# An antibody Fv against cyanobacterial anthranilate phosphoribosyltransferase

The binder covers a mostly helical surface of anthranilate phosphoribosyltransferase from Cyanophyceae, where hydrophobic side chains lie among polar and charged ones. The target shown may be just one domain of the protein.

Target: MQSGTPTHSMPLEELIEQILNSHSITRDEEHRLVSALSGSIAMDEDLQAAIQRIFYGMRHGLLNVVD

Starting design: VH: QVQLVQSGAEVKKPGSSVKVSCKASGGSVNNVAVSWVRQAPGQGLEWMGWILLLVGKTNYAQKFQGRVIITADESSNTAYMELNSLKSEDTAVYYCAKMIFEEDPDDPSVYTAILLIWGQGTMVTVSS VL: DIVLTQTPLSLPVSLGDQASISCRSSQSLLHSNGNAYFHWYLQKPGQSPKLLIYKASNRESGVPDRFSGSGSGTDFTLKISRVEAEDLGVYFCSQGPGLRSVTFGAGTKLELK

Computed backbone of the complex, before any changes:
Amino acid sequence: MQSGTPTHSMPLEELIEQILNSHSITRDEEHRLVSALSGSIAMDEDLQAAIQRIFYGMRHGLLNVVD
Amino acid sequence: QVQLVQSGAEVKKPGSSVKVSCKASGGSVNNVAVSWVRQAPGQGLEWMGWILLLVGKTNYAQKFQGRVIITADESSNTAYMELNSLKSEDTAVYYCAKMIFEEDPDDPSVYTAILLIWGQGTMVTVSS
Amino acid sequence: DIVLTQTPLSLPVSLGDQASISCRSSQSLLHSNGNAYFHWYLQKPGQSPKLLIYKASNRESGVPDRFSGSGSGTDFTLKISRVEAEDLGVYFCSQGPGLRSVTFGAGTKLELK
Repeated sequence: MQSGTPTHSMPLEELIEQILNSHSITRDEEHRLVSALSGSIAMDEDLQAAIQRIFYGMRHGLLNVVD
Repeated sequence: QVQLVQSGAEVKKPGSSVKVSCKASGGSVNNVAVSWVRQAPGQGLEWMGWILLLVGKTNYAQKFQGRVIITADESSNTAYMELNSLKSEDTAVYYCAKMIFEEDPDDPSVYTAILLIWGQGTMVTVSS
Repeated sequence: DIVLTQTPLSLPVSLGDQASISCRSSQSLLHSNGNAYFHWYLQKPGQSPKLLIYKASNRESGVPDRFSGSGSGTDFTLKISRVEAEDLGVYFCSQGPGLRSVTFGAGTKLELK
């Protein structure tokens, strides 16, 4: 599976849902979230809260960080 | 459009610390990345690190690892840069900048950092 | 670690001259879009730096078309077709690959003869 290309073409909301459902995040997926958090796209409050949950999970070991 | 306003000039003694603030206003400030860059008198630009305000994630330049602490106060949309164990060589103007990371649509492993909007700068003078 | 070498370090001009500033990277960023990492900033006297050109050749909003960027691999060039007084200042090239470091050249001072 090409780990980078499919995640790049996926809408951000769908990507976040996939991460939360699988409890796993790849390095490329983290990079895409960092890009969004730099203000490169518009985000509503629900999307911001979901991304905060992902980073909280990474910080506290609640998400599996994979390559 | 986001604007960045920094704290005022500081005069410090060697061995002390300085904490410079950078308040983001306008637009959606919760999804702002802030980079810190310094410029010694008559010299070029030197990147120090960045922070993502919404989540508090940081990354530091290797040269400053262990001496620089970048933090954020989400409630006030303010980033801070603290530089410890000051030396005369740390005399510089310290800038904060709104930074974006752009993905290459054809290669998701390619990201570039762009410093779009810069604060006015904060002069820090370290002298005995 | 990438080193960006700008030439010249000082470029004296008369208003209306053409100007050319070079930046050489110590490493070729050989990706499908290596130019994506390369940018130019202008710092006018007494001001903060401002983005001028991003991704080697793209003018930021509000930048006049007398500015053009070009290059690939390790060699990049910024050209000004007719220098105006507002163009004076220090030009910095930059590369920011990935989510890690940002590197700047030493700067080229564009100044009146």

Nothing here is measured in a lab: every structure and every outcome is a computed prediction. Numbering runs sequentially along each chain. Binder residues and swaps carry VH or VL, and all other residues belong to the target. The starting design is the first running best.

1. Is the VH E102K variant predicted to improve on the running best? No, it is a large step backward. VH E102, in CDR-H3, has no stable contact with the target, yet reversing its charge leaves the binder without a reliable pose. The contacts do not explain why.

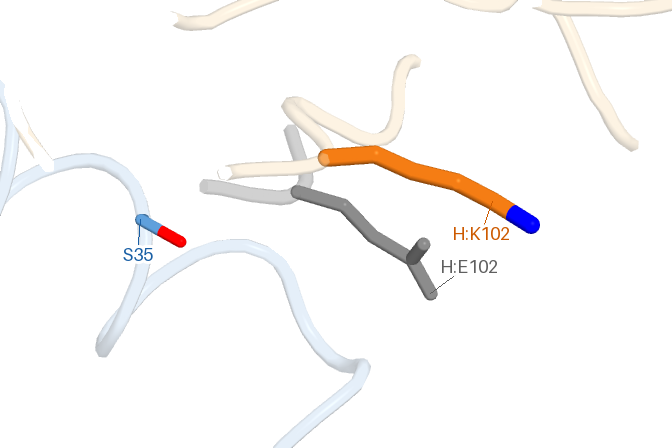
VH E102K is shown near S35, with the old side chain gray, the new one orange and target residues blue. Each close-up shows one of several predicted models, with close polar atoms joined by dashes; the discussion ignores those that don't recur across predictions.

2. Would VH K57R, VH E103D, VH P108D and VL N35K tighten or loosen the predicted grip? Loosen it. Beforehand, VH K57 forms a salt bridge with E30 and lies against F55, VH P108 rests on H8, VH E103 grazes H8, and VL N35 has no lasting contact. The variant has no dependable pose, and no single swap can be blamed.

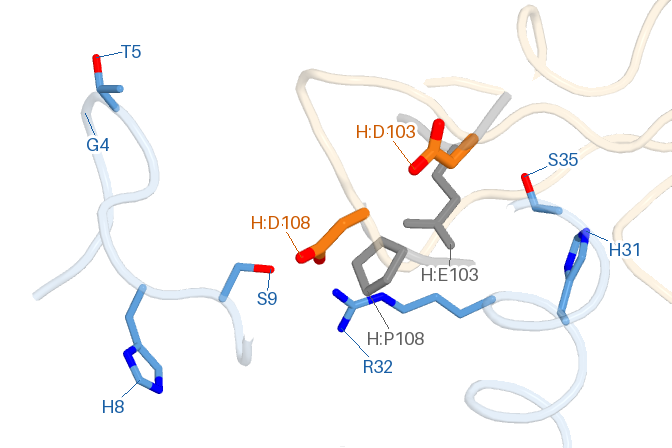
VH P108D and VH E103D are shown with H8, H31, R32 and S35.

3. After VH L54I, VH F101V, VH P105K and VH Y111R, is the binder expected to attach better? No, less well. Three swaps alter contact residues: VH L54 meets L37, Q48 and Q52, VH F101 covers V34, and VH Y111 lies along H31 and S35. VH P105 has no regular partner. Reshaping so much packing at once may be the cost, but no clear pose emerges to confirm it.

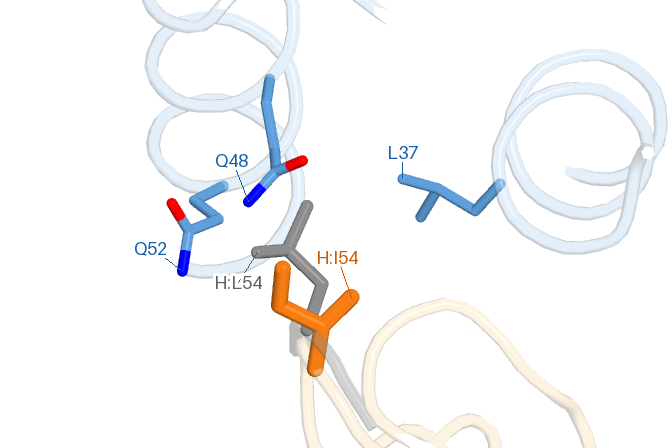
VH L54I is shown with L37, Q48 and Q52.

4. Is the VH N31L variant a stronger or weaker predicted binder than the running best? Much weaker. VH N31, in CDR-H1, hydrogen-bonds to the backbone of a target loop at G39 and I41, using its own backbone for G39. A leucine side chain cannot form hydrogen bonds, but the variant cannot be placed reliably, so the cause stays open.

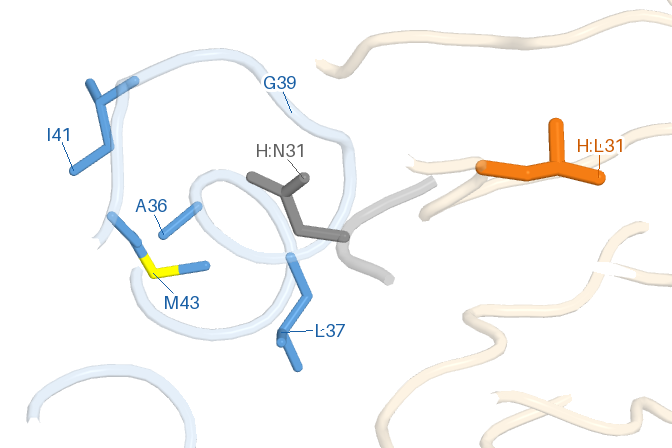
VH N31L, overlaid on the earlier design's pose, is shown with L37, G39, I41 and M43.

5. Do VH S28T, VH L54K, VH E103D and VL L99I make a predicted improvement? No, a step backward, with no trustworthy pose. VH S28 has no stable contact and VH E103 only brushes H8, whereas VL L99 sits against H31 and V34, and VH L54 against L37, Q48 and Q52. A charge beside hydrophobic L37 could be unwelcome, though that swap is not isolated.

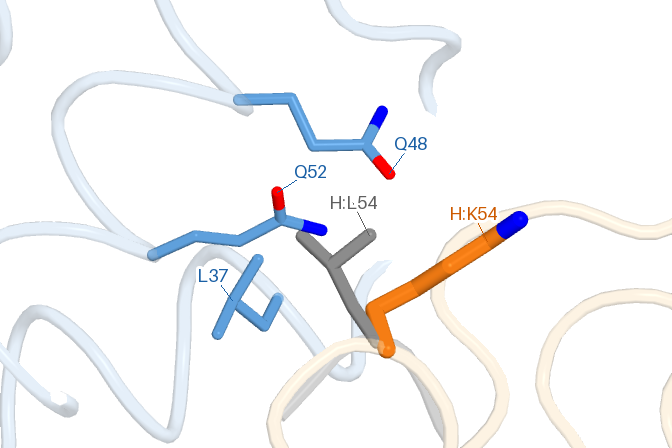
VH L54K is shown with L37, Q48 and Q52.

6. Would VH Y111L tighten or loosen the modelled grip? Tighten it greatly. The tyrosine lies against H31 and S35 and hydrogen-bonds to the backbone of R32, while leucine keeps only H31. However, VH E103 now reaches P6 and S35, and VH E102 bonds to the backbone of G4. VH L52 loses L37, and VH P108 loses H8. The smaller side chain perhaps lets CDR-H3 settle more favorably. This variant becomes the running best.

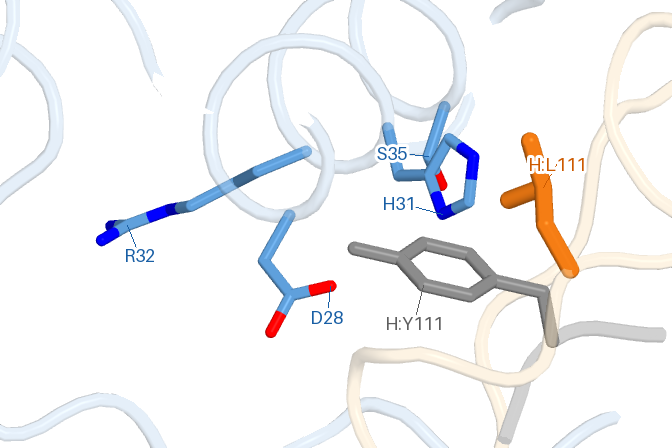
VH Y111L is shown with D28, H31, R32 and S35.

7. With VH N30L, VH F101M, VH D104H and VH P108I, is the binder predicted to attach better? No, far less well. VH M101 preserves the V34 contact and the backbone bonds to S35 and S38. VH 108 trades D28 for H8, VH 30 loses a light touch on M43, and VH 104 loses one on P6. Other CDR-H3 contacts with M1, G4 and P6 vanish, suggesting a shifted loop, but the responsible swap is unknown.

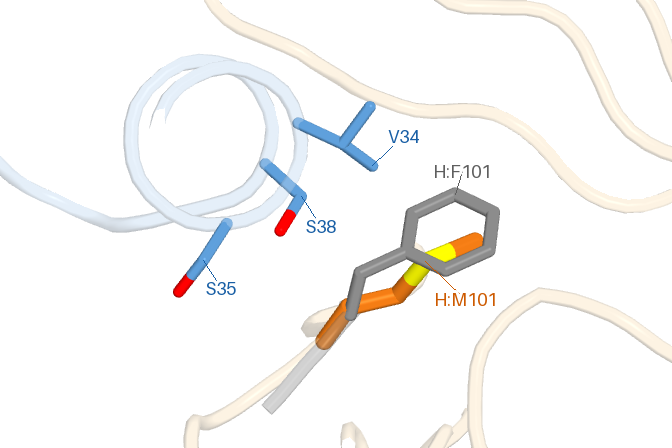
VH F101M is shown with V34, S35 and S38.

8. Is the VH K57Y variant computed to bind more strongly or more weakly? More weakly. Tyrosine keeps F55 and adds V34, but replaces the E30 salt bridge with a neutral hydrogen bond and packing. Its CDR-H2 neighbors VH L54 and VH V55 both lose L37, although VH L52 regains it. Charge pairing with E30 seems worth more here than added bulk.

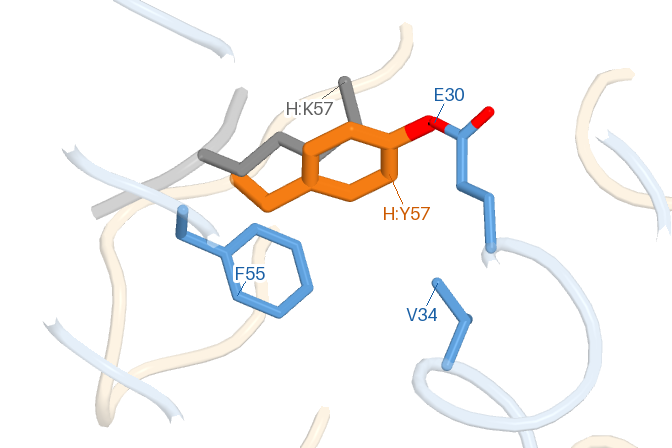
VH K57Y is shown with E30, V34 and F55.

9. Are VH N31K, VH L52I, VH E103L and VH V110I together predicted to beat the running best? Yes, they are an improvement. VH K31 gives up the bond to I41 but keeps L37 and M43 and adds Q48, so that bond is evidently dispensable here. VH I52 touches L37 as well as V34. VH L103 rests on H31 and R32, dropping the glutamate's contacts with P6, H8 and S35, and VH I110 grazes H31. Broader packing on the helices may explain the gain, though no swap earns individual credit. All four carry forward in the new running best.

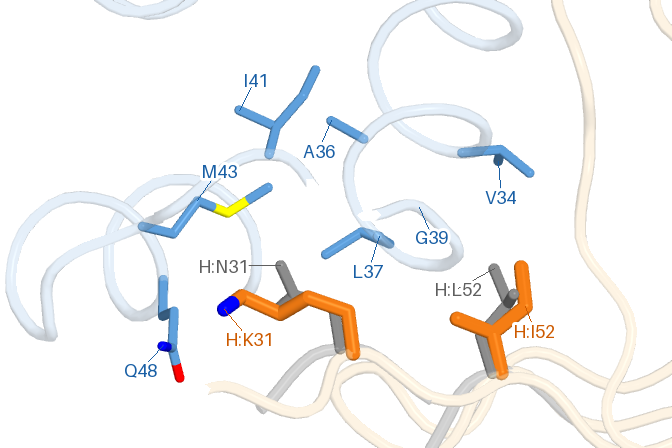
VH N31K and VH L52I are shown with V34, L37, I41, M43 and Q48.

10. Would VH F101I tighten or loosen the predicted hold? Loosen it sharply. Isoleucine retains the backbone bonds to S35 and S38, but lies against those serines and leaves V34. VL L99 also loses E30. The shorter, branched side chain apparently cannot replace the ring on hydrophobic V34.

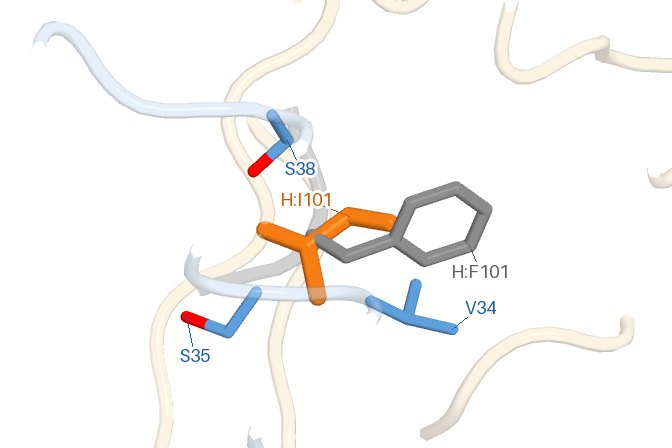
VH F101I is shown with V34, S35 and S38.

11. After VH F101Y, is the binder expected to attach better than before? No, much less well. Tyrosine adds only a hydroxyl to the ring that covers V34, yet no reliable pose remains. The site may lack room or a hydrogen-bond partner for that group.

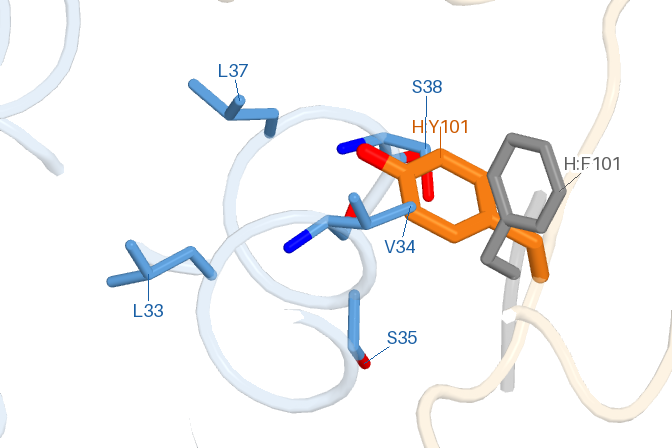
VH F101Y, overlaid on the earlier design's pose, is shown with V34, S35, L37 and S38.

12. Is the VH L111Q variant a stronger or weaker binder in the prediction? Far weaker. Glutamine fails to keep leucine's contact with H31, and VH L103 and VH P108 lose their hold on that histidine too. New contacts with S35, S38 and Q48 do not compensate. Leucine probably helps organize a nonpolar cluster around H31 that a polar amide cannot sustain.

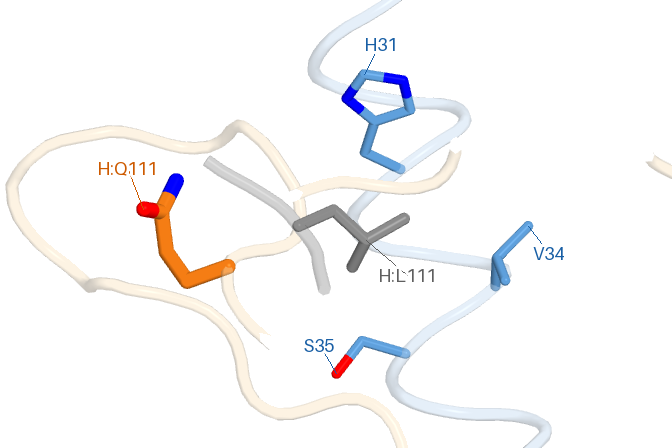
VH L111Q is shown with H31, V34 and S35.

13. Is the variant with VH K57I, VH L103I, VH I110F and VL L99Y a predicted improvement? No, a step backward. VH I57 keeps F55 but forfeits the E30 salt bridge, while VL Y99 retains its packing and adds a hydrogen bond to E30. VH I103 gains S35, and VH F110 slips off H31. The missing salt bridge is a plausible cause, as with VH K57Y, but the other swaps may contribute.

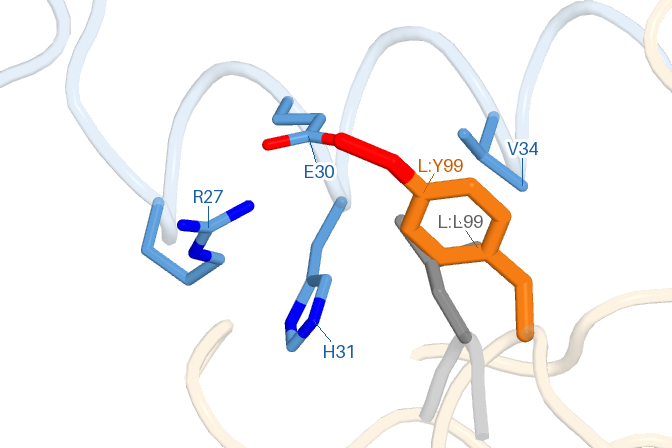
VL L99Y is shown with R27, E30, H31 and V34.

14. Would VH L103Y, VH S109R, VH L111Y and VL L99I tighten or loosen the computed grip? Loosen it considerably. VH R109 gains a salt bridge with D28, and VH Y111 still meets H31. But VH Y103 leaves H31 and R32 for S35, VL I99 loses E30 and V34, and the backbone bonds from VH F101 to S35 and VH P108 to H31 disappear. Two large rings may crowd the loop, though neither is tested alone here.

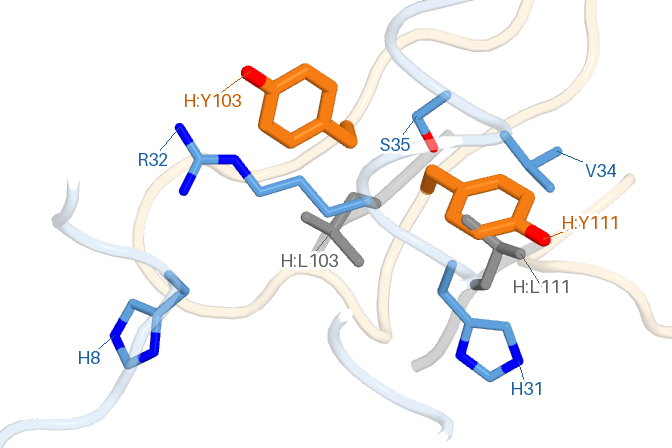
VH L103Y and VH L111Y are shown with H8, H31, R32, V34 and S35.

15. Following VH A33G, VH I52L, VH I100K and VH F101Y, is the binder predicted to attach better? No, far less well, and its placement is uncertain. VH A33 and VH I100 only skim S38 in the running best, while VH I52 and VH F101 both cover V34. VH F101Y is very costly alone and could account for this, leaving the other swaps unjudged.

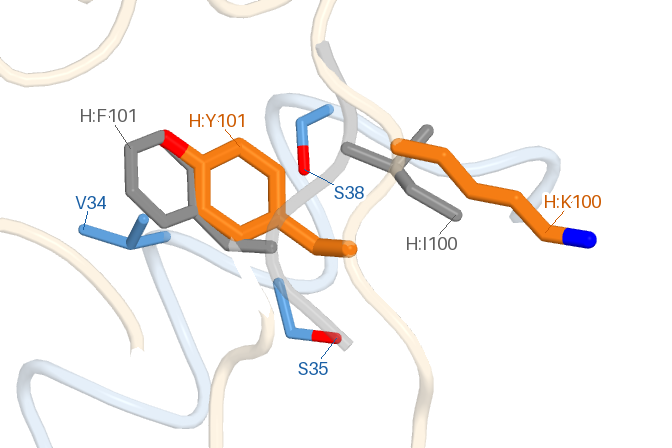
VH F101Y and VH I100K, overlaid on the earlier design's pose, are shown with V34, S35 and S38.

16. Is the VL L99S variant a stronger or weaker predicted binder than the running best? Much weaker. VL L99, in CDR-L3, spans E30, H31 and V34, and with serine no convincing pose is found. A small polar side chain presumably leaves that patch uncovered.

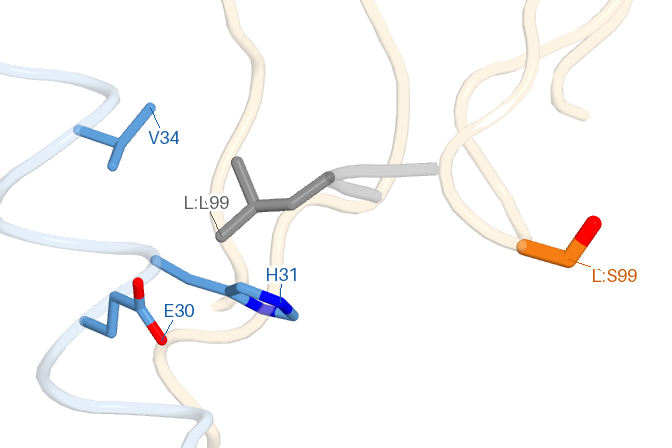
VL L99S, overlaid on the earlier design's pose, is shown with E30, H31 and V34.

The best design overall is variant 9, carrying VH Y111L plus VH N31K, VH L52I, VH E103L and VH V110I. It is predicted to bind far better than the starting design, with a confidently modelled interface.

Final design: VH: QVQLVQSGAEVKKPGSSVKVSCKASGGSVNKVAVSWVRQAPGQGLEWMGWIILLVGKTNYAQKFQGRVIITADESSNTAYMELNSLKSEDTAVYYCAKMIFELDPDDPSILTAILLIWGQGTMVTVSS VL: DIVLTQTPLSLPVSLGDQASISCRSSQSLLHSNGNAYFHWYLQKPGQSPKLLIYKASNRESGVPDRFSGSGSGTDFTLKISRVEAEDLGVYFCSQGPGLRSVTFGAGTKLELK

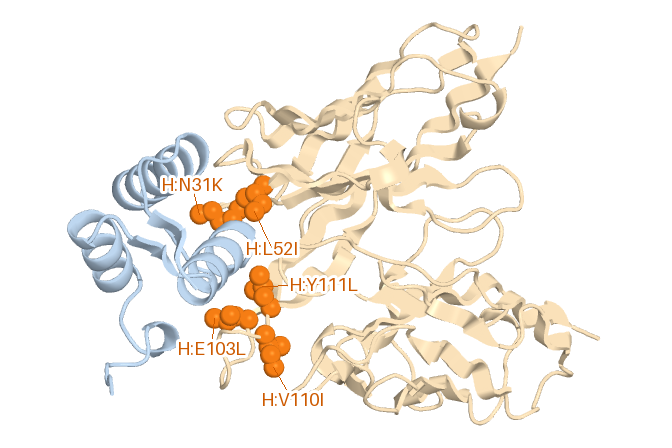
The whole final complex is shown with the target pale blue, the binder pale orange and side chains that differ from the start as orange spheres.

What does this target want from a binder? The predictions favor close-fitting nonpolar side chains along the helix bearing H31, V34 and L37. Single swaps support phenylalanine at VH 101 over V34, leucine at VH 111 against H31, and leucine at VL 99 across both. They also support lysine at VH 57, paired with E30.

Less directly, the predictions favor hydrophobic VH I52, VH L54 and VH V55 around L37, VH L103 and VH P108 near H31, and a long VH K31 reaching M43 and Q48. Backbone hydrogen bonds to H31, S35, S38, Q52 and R59 complete the modelled interface.

They disfavor isoleucine or tyrosine at VH 101, tyrosine or glutamine at VH 111, serine at VL 99, leucine at VH 31, lysine at VH 102 and loss of the charge at VH 57. A new polar contact elsewhere does not appear to repay disturbed packing around H31 and V34.